# Designing a minibinder against an Oscillospiraceae relaxase domain protein

The target is a relaxase/mobilization nuclease domain-containing protein from Oscillospiraceae.

Target sequence: MPCLKIVPESYVNSDALDCLVHKYIYPKSHTIGGLSVDPAHAAEQMKLVKQLWYKENGSQLLHFILAFSPWESERIKSAGELMPLAYDICSYFAEDYQIIFGVHCSRTRLWHIHFVVNSVSFTTGERLLRKNSIYLALKYHIQSCLPDGRSIPIYYN

Starting binder: NLSNFLNGGYHYTKKSRKKFANKEDDDDDDDDDDDDDDKDDDKKKLKLLKKLVKPVSPVLRELKKIGAENPSLKKEAKRMPRELVFELFAYI

Predicted complex (target, then binder):
Amino acid sequence: MPCLKIVPESYVNSDALDCLVHKYIYPKSHTIGGLSVDPAHAAEQMKLVKQLWYKENGSQLLHFILAFSPWESERIKSAGELMPLAYDICSYFAEDYQIIFGVHCSRTRLWHIHFVVNSVSFTTGERLLRKNSIYLALKYHIQSCLPDGRSIPIYYN
Amino acid sequence: NLSNFLNGGYHYTKKSRKKFANKEDDDDDDDDDDDDDDKDDDKKKLKLLKKLVKPVSPVLRELKKIGAENPSLKKEAKRMPRELVFELFAYI
């Protein structure tokens, strides 16, 4: 079964989106996508939303990862097979928050999907809260996107 | 079961994905008609977008205020900022 990892990094630096997106997501991912944002211009569009709402300070993003087991990774033949699942997960946020993802296969042949959510809503300017009730709701949404309704473990590092 | 999910690859909200998938496809492939200045075009678009922040930010704040003060308009008051922001991004 896959696991959900909430990256505990605070991401409070003003260049956090640029660094994560341009130096990690784009070069490391086999494929990228997103909702409510152009994935090819994600960092700039997310920062523009922060500027539009006068909320450029504080936490810049939520970074979470869906990691597949070795058994599951052996059965995934390409990044393309994970795209529908990645978009289903994005739909949890996309009505109010911009989100991108990158599908990555590690050197040990383990598949991961990295998700990056803007900390500021484009519809309301509200900040995305980083608390356990939000993470639990995300976990249940991800479980609803998986075929067998399997319970997935959640990790906070 | 995971094999079935991966082979089928469906059961998601098609409405949101279809809109952005079409926009992304249209923008990425067609903009190489003139080969002469993709970097300069991006710089010009970014400068224009930054100039639009100042007049647009008050509109977004008023729309949020309208939704807070008028519960019957709350849904529309969220849709209008969404569309305004998407139109700004479609400009590039």
């Amino acid at each position: 079964m896959p696991c959900l990892k909430i990256v505990p990094e605070s991401y409070v630096n003003s260049d956090a989106l640029d660094c994560l997106v341009h130096k990690y997501i784009y070069p490391k991912s086999h494929t990228i996508g997103g909702l409510s944002v152009d994935p090819a211009h994600a960092a700039e569009q997310m920062k523009l939303v922060k500027q539009l709402w006068y909320k450029e300070n504080g936490s810049q993003l939520l970074h979470f990862i869906l990691a597949f087991s070795p058994w599951e990774s052996e059965r995934i033949k390409s990044a393309g097979e994970l795209m529908p699942l990645a978009y289903d997960i994005c739909s949890y946020f996309a009505e109010d928050y911009q989100i991108i993802f990158g599908v990555h296969c590690s050197r040990t042949r383990l598949w991961h999907i990295h998700f990056v959510v803007n900390s500021v809503s484009f519809t309301t300017g509200e900040r995305l809260l980083r608390k356990n009730s939000i993470y639990l709701a995300l976990k249940y949404h991800i479980q609803s996107c998986l075929p067998d309704g399997r319970s997935i473990p959640i990790y906070y590092n | 079961n995971l094999s079935n999910f991966l082979n089928g690859g469906y059961h998601y909200t098609k409405k949101s994905r279809k809109k952005f998938a079409n926009k992304e496809d249209d923008d990425d492939d067609d903009d190489d008609d003139d080969d002469d200045d993709d970097k300069d075009d991006d710089k010009k678009k970014l400068k224009l977008l930054k100039k639009l922040v100042k007049p647009v930010s008050p509109v977004l704040r008023e729309l949020k205020k309208i939704g807070a003060e008028n519960p019957s308009l709350k849904k529309e008051a969220k849709r209008m900022p969404r569309e305004l922001v998407f139109e700004l991004f479609a400009y590039i």

All structures and binding effects here are computational predictions, with nothing measured experimentally.

## L60V/K64Y

What do L60V/K64Y, both in the binder's third helix, do to the starting design?

Predicted affinity decreases. Neither version docks convincingly, so contacts cannot explain the difference. The start remains the working design.

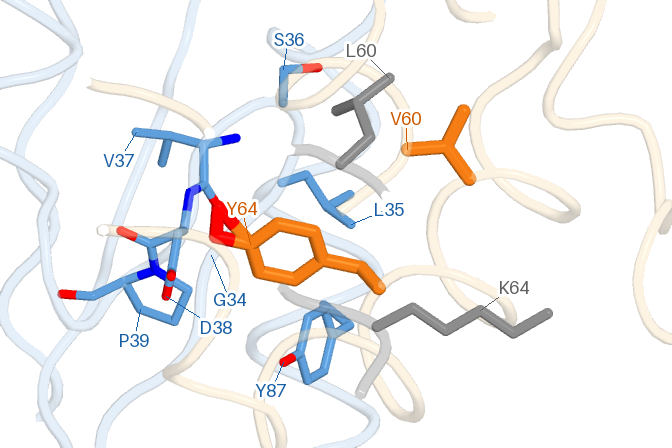
L60V/K64Y near target Gly34 to Pro39 and Tyr87, with the old binder overlaid on the new pose, old side chains gray, new ones orange and target residues blue. Throughout, dashed lines are the polar contacts of just the one model drawn; the description keeps to bonds found in a majority of the models.

## A68Q/M80I

How does the binder fare with A68Q in helix 3 and M80I in helix 4?

It is expected to be a stronger binder and becomes the working design. A credible pose emerges, with Gln68 grazing target Glu126 and Ile80 making no lasting contact. Such sparse contacts do not reveal which change helps.

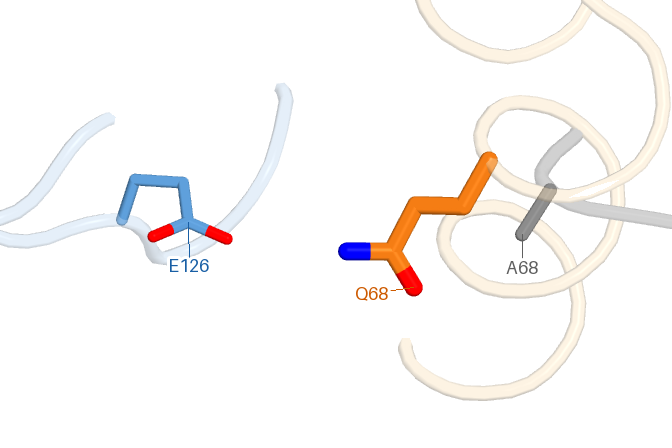
A68Q beside target Glu126.

## F20I/R61H

What follows from F20I in helix 2 and R61H in helix 3?

Predicted affinity falls sharply. Binder Phe20 has no stable target contact, Arg61 only brushes target Trp53 and Tyr54, and the candidate has no reliable pose. Phe20 might support the binder's own fold, but neither change is isolated.

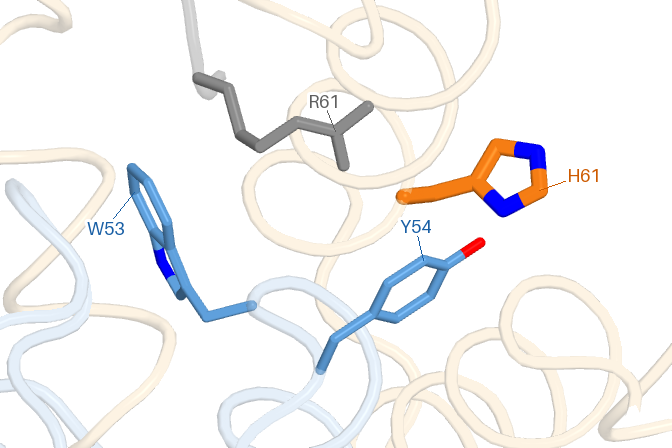
R61H overlaid on the earlier pose, near target Trp53 and Tyr54.

## G9M

Does G9M, in the loop after helix 1, make a difference?

The change is predicted to impair binding. Gly9 lightly touches target Leu35, and with methionine the docking becomes uncertain. The loop may need glycine's flexibility or small size.

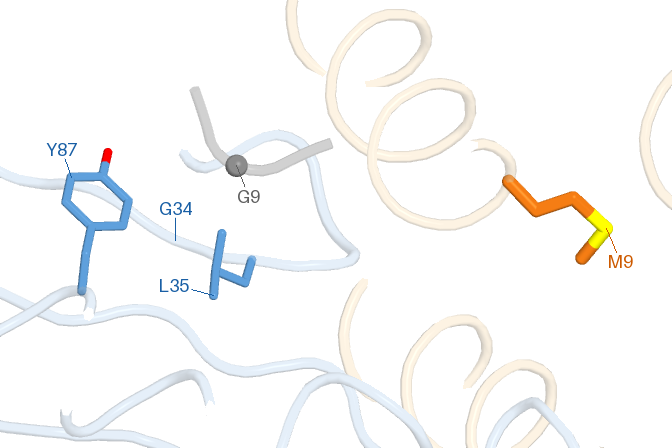
G9M overlaid on the earlier pose, near target Gly34, Leu35 and Tyr87.

## S16T/V56A

What happens with S16T in a loop and V56A in helix 3?

This candidate is far less likely to bind, by the model, and lacks a dependable pose. Binder Ser16 makes no persistent contact, whereas Val56 rests against target Leu52. Trimming that hydrophobic contact is a plausible cause, though Thr16 may contribute.

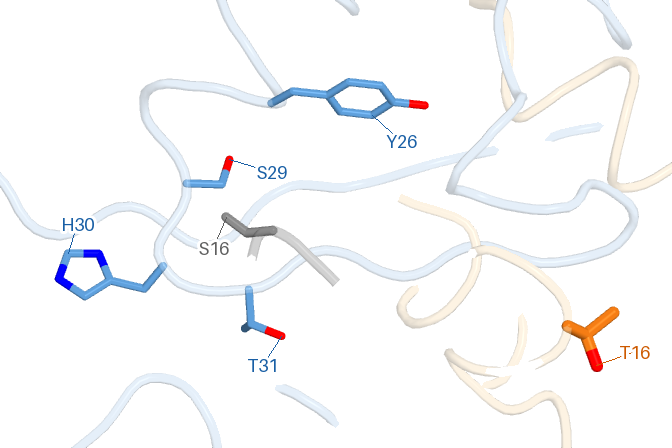
S16T overlaid on the earlier pose, near target Tyr26, Ser29, His30 and Thr31.

## L49S/F89Y

How do L49S in helix 3 and F89Y in helix 4 affect binding?

They are expected to reduce affinity greatly, and no clear pose survives. In the working design, Leu49 lies against target Leu48, and Phe89 against target Gln45, Leu48 and Val49. Both changes bring a hydroxyl to a largely greasy helix face, where burying it could be costly.

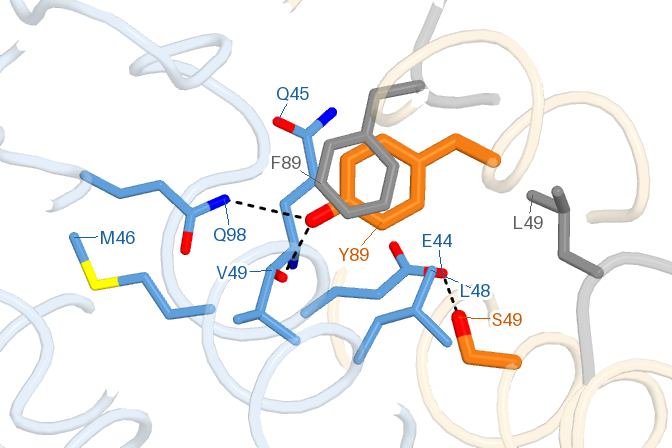
L49S/F89Y by target Gln45, Leu48, Val49 and Gln98.

## F89M

What does F89M do in helix 4?

Predicted affinity increases greatly, making this the working design. Met89 gives up phenylalanine's contacts with target Leu48 and Val49, but stays against Gln45 and hydrogen-bonds to it through its own backbone. The binder shifts: its Leu88 meets target Leu52 and its Ile92 meets target Glu44 and Gln45, while its Lys64 stops packing against target Glu126. A flexible side chain may let the helix settle better than a rigid ring does.

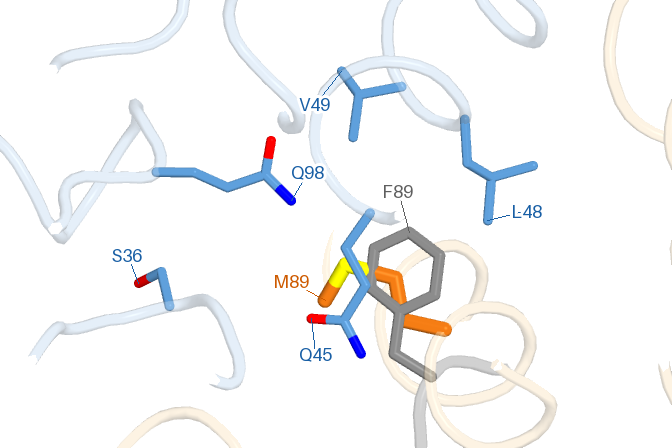
F89M among target Ser36, Gln45, Leu48, Val49 and Gln98.

## E87V

What is the effect of E87V, also in helix 4?

The candidate is expected to be a much weaker binder. Neither residue holds a contact with the target, yet the pose moves and binder Leu49 and Ile92 both leave target Leu48. The effect seems indirect, perhaps because valine is a poorer helix former than glutamate.

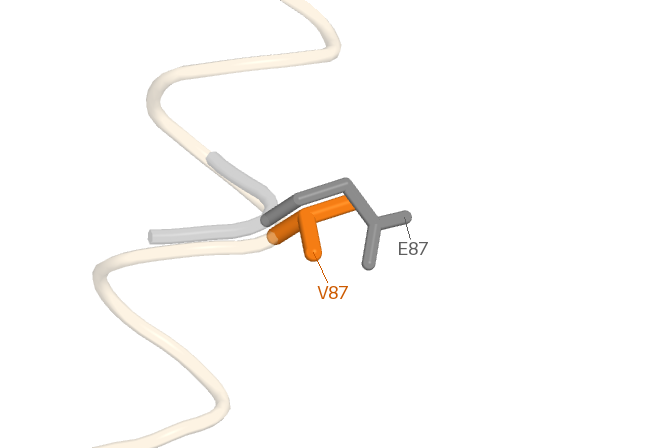
E87V, with no target residue close enough to draw.

## K78R/I92A

What comes of K78R in helix 4 and I92A at the C-terminus?

The pair is predicted to impair binding. In a shifted pose, Arg78 keeps the salt bridge to target Asp96 and the contact with Thr124, but loses Thr123. Ala92 retains target Glu44 and Gln45 while losing His41 and Leu48. Packing thins at both sites, so neither change can be singled out.

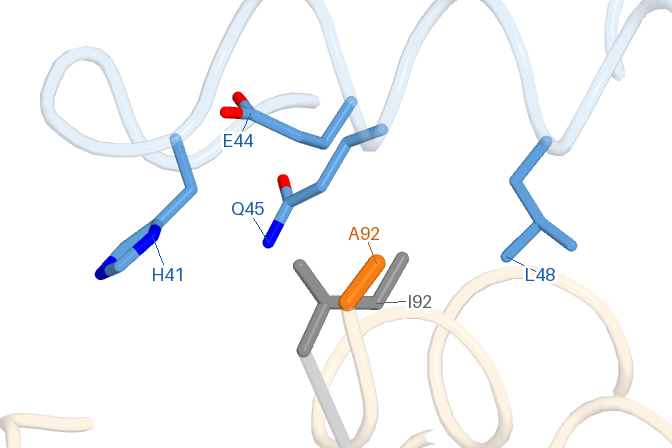
I92A beside target His41, Glu44, Gln45 and Leu48.

## F5L

Does F5L in helix 1 alter the prediction?

Predicted affinity is essentially unchanged, and Phe5 stays. Neither side chain engages the target consistently, which probably explains the indifference.

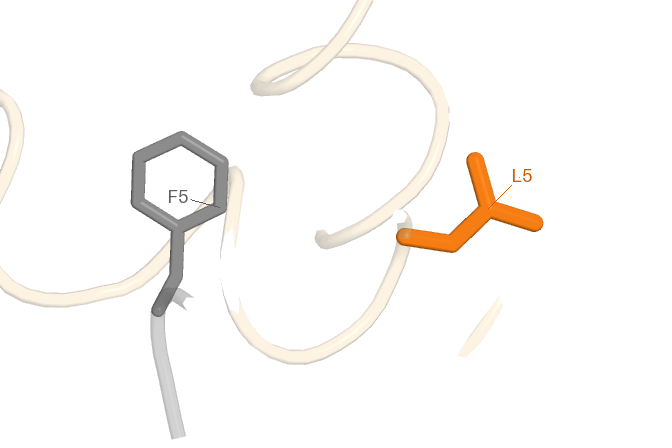
F5L with the old binder overlaid on the new pose and no target residue close enough to draw.

## Y12M/S57M/K78S/V85W

How does the binder respond to Y12M in a loop, S57M in helix 3, and K78S/V85W in helix 4?

It is much less likely to bind, by the model, and its placement becomes unreliable. Each original residue has a role. Tyr12 contacts target Ile32 and Ala40, Ser57 hydrogen-bonds to the backbone of target Leu52 and touches Tyr54, Lys78 pairs with target Asp96, and Val85 sits on target Phe122. Losing a hydroxyl, losing a charge or adding tryptophan's bulk could each matter.

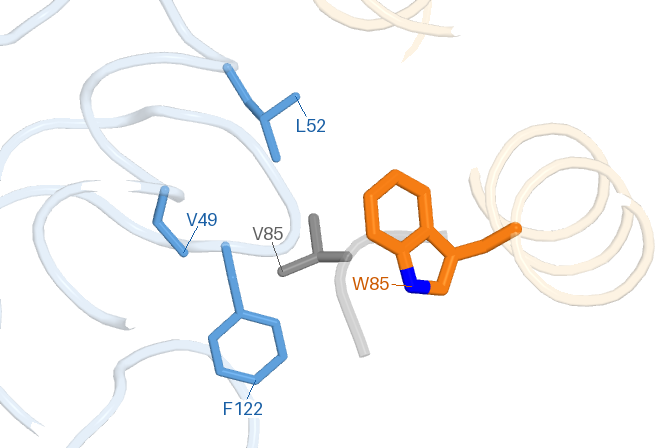
V85W overlaid on the earlier pose, near target Val49, Leu52 and Phe122.

## F5M

What about F5M in helix 1?

The candidate is expected to bind about as well, and Phe5 is kept. Met5 likewise has no regular target contact, although the pose shifts and binder Arg61 leaves target Tyr54. This position seems tolerant of different hydrophobic residues.

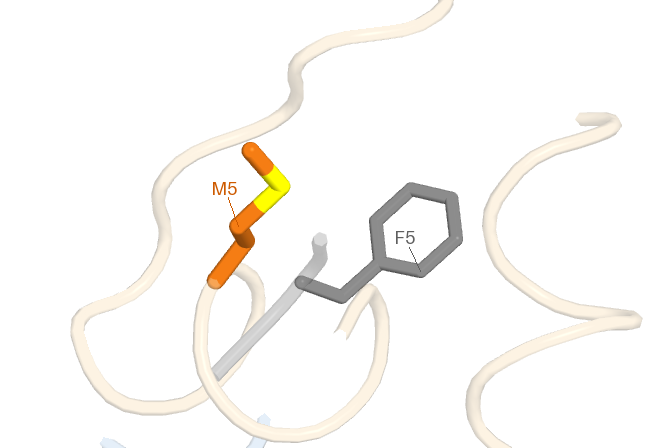
F5M with the old binder overlaid on the new pose and no target residue within drawing range.

## H11Y/M89Q

What results from H11Y in a loop and M89Q in helix 4?

Predicted affinity holds roughly level, so the working design stands. Position 11 remains without a stable contact. Gln89 preserves the interactions with target Gln45 and adds hydrogen bonds to target Gln98 and the backbone of Ser36, while binder Arg17 bonds to the backbone of target Ser29. New hydrogen bonds may only repay the cost of shedding water from polar groups.

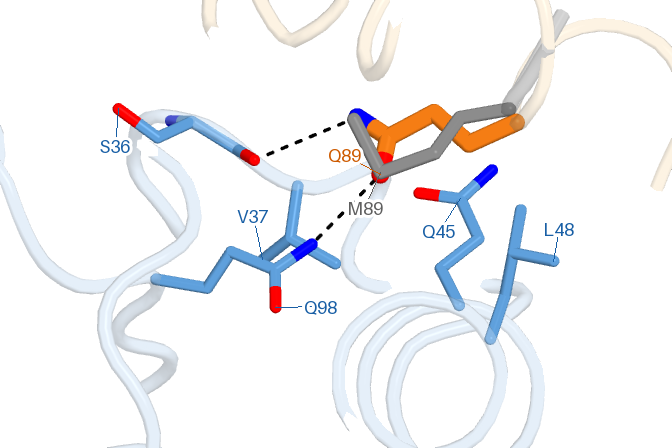
M89Q among target Ser36, Val37, Gln45, Leu48 and Gln98.

## L6E/K14R/A77Q/K78F

Where do L6E in helix 1, K14R in a loop and A77Q/K78F in helix 4 leave the design?

They are predicted to impair binding severely, leaving no trustworthy pose. Binder Leu6, Lys14 and Ala77 only skim target Ser36, Tyr26 and Thr123, respectively. Lys78 is more involved, and phenylalanine cannot replace its salt bridge to target Asp96. That loss is a likely contributor, though it is not tested alone.

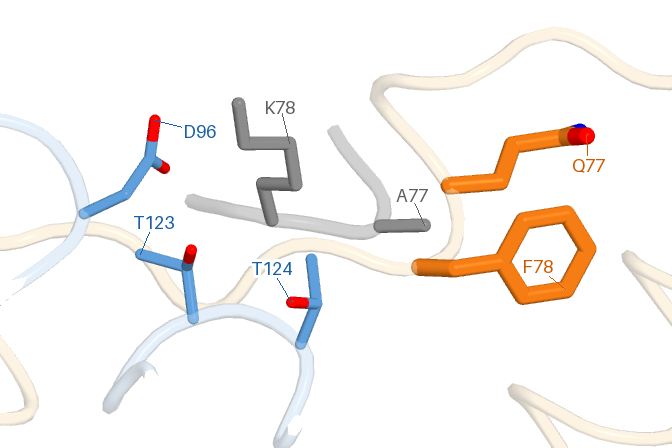
A77Q/K78F overlaid on the earlier pose, near target Asp96, Thr123 and Thr124.

## K54P/R61H/P81A/I92V

What do K54P/R61H in helix 3, P81A in helix 4 and the terminal I92V do together?

They are expected to enhance affinity and are carried forward. His61 lies against both target Trp53 and Tyr54, where arginine packs against Tyr54 alone, and binder Val85 gains target Leu52. Binder Pro54 grazes target Tyr54 as lysine does, and Ala81 keeps target Thr123. Val92 holds target Glu44 and Gln45 but loses His41 and Leu48.

A ring beside aromatic residues may help, as may removing a proline from helix 4, but the credit belongs to the set. The result also shows that His61 and the lost contacts at position 92, each seen in a weaker candidate earlier, are compatible with a predicted gain.

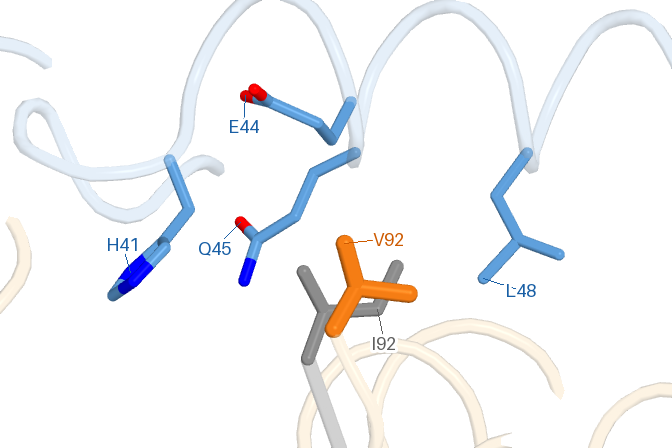
I92V beside target His41, Glu44, Gln45 and Leu48.

## K64H

How does K64H in helix 3 compare?

Predicted affinity barely moves, and Lys64 stays. Lysine touches target Trp53, hydrogen-bonds to the backbone of Thr124 and forms a salt bridge with Glu126, but sits near the like-charged target Lys55. In a shifted pose, histidine simply packs against Trp53, Thr124 and Glu126. Lost attraction and relieved repulsion may roughly cancel.

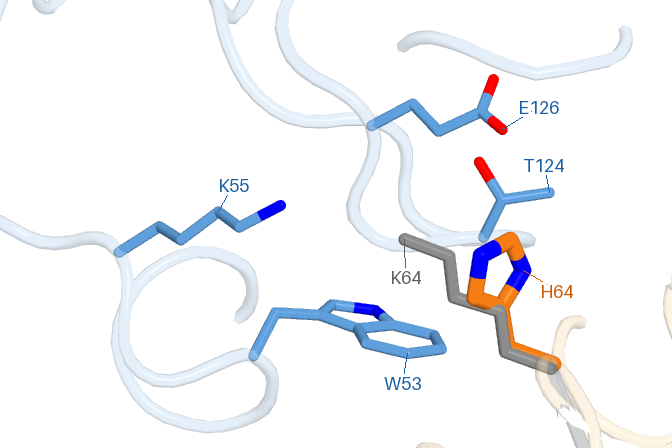
K64H among target Trp53, Lys55, Thr124 and Glu126.

## P54K/M89Y

What is the outcome of P54K in helix 3 with M89Y in helix 4?

This candidate is expected to be a weaker binder and is set aside. Binder Lys54 loses the faint contact with target Tyr54. Tyr89 hydrogen-bonds to target Gln98 and the backbone of Ser36, but the pose shifts and its own backbone bond to target Gln45 disappears. As with phenylalanine, a ring may seat poorly here, although restoring Lys54 could also matter.

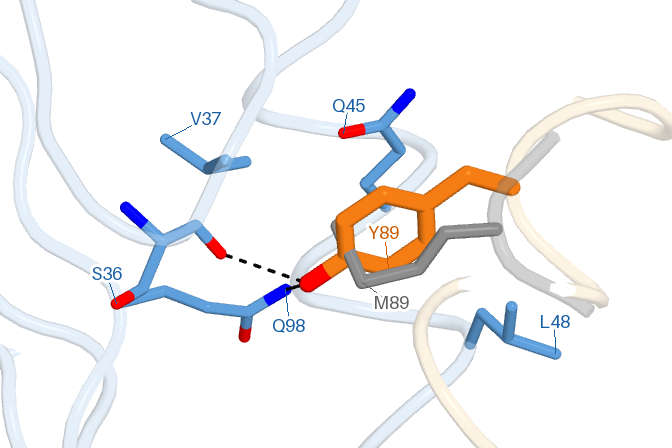
M89Y among target Ser36, Val37, Gln45, Leu48 and Gln98.

## N7A/R82M/V85F/F86N

What happens with N7A in helix 1 and R82M/V85F/F86N in helix 4?

Predicted affinity drops steeply. Ala7 lacks the backbone hydrogen bond to target Tyr87, Met82 trades target Phe122 for Thr123, and Asn86 loses target Ser36 and Phe122. Phe85 keeps target Phe122 and reaches Val49 and Gln98, but leaves Leu52.

As the binder shifts, its Leu6 and Asp42 gain target Phe122 and His41, respectively, while its Ala81, Met89 and Val92 lose interactions. Disrupted packing around target Phe122 plausibly outweighs the additions.

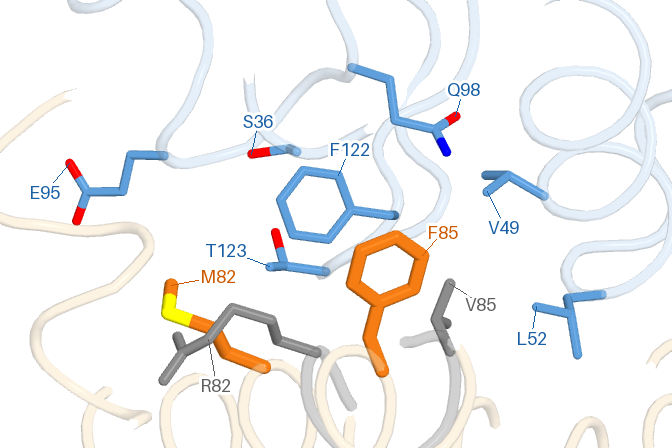
R82M/V85F near target Ser36, Val49, Leu52, Gln98, Phe122 and Thr123.

## The resulting design

The best design overall carries K54P/R61H/A68Q/M80I/P81A/F89M/I92V. It docks with confidence and is expected to be a far stronger binder than the start.

Final sequence: NLSNFLNGGYHYTKKSRKKFANKEDDDDDDDDDDDDDDKDDDKKKLKLLKKLVPPVSPVLHELKKIGQENPSLKKEAKRIARELVFELMAYV

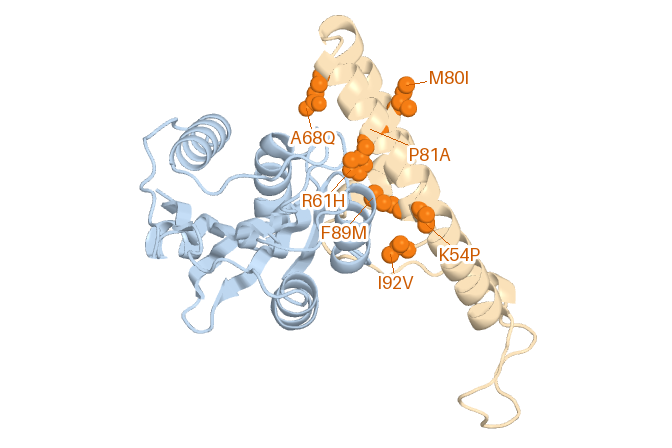
The final complex, with the target pale blue, the binder pale orange and side chains that differ from the start as orange spheres.

## What this target wants from a binder

The predictions favor hydrophobic cover for the target helix bearing Leu48, Leu52 and Trp53. Binder Leu49 meets Leu48, while binder Val53, Val56, Leu60, Val85 and Leu88 surround Leu52. Nearby, the binder's small Ser57 bonds to the target backbone, and its His61 rests against target Trp53 and Tyr54.

On helix 4, they favor Arg82, a compact Val85 and an aromatic Phe86 around target Phe122, with Lys78 opposite target Asp96. Position 89 suits a flexible, unbranched side chain beside target Gln45: methionine has the clearest support, and glutamine appears comparable. Position 64 accepts lysine or histidine near target Glu126.

Toward the binder's N-terminus, the modelled backbones of Asn7 and Gly8 bond to target Tyr87, and that of Tyr10 to target Thr31. Glycine is preferred over methionine at position 9.

The predictions argue against Met9, Val87 and Phe89 in the binder, each compared through a single change. Combined changes also suggest avoiding aromatic bulk at 85, tyrosine at 89, loss of the positive charge at 78, and smaller or more polar residues at 49, 56 and 86. Extra hydrogen bonds alone do not ensure higher predicted affinity.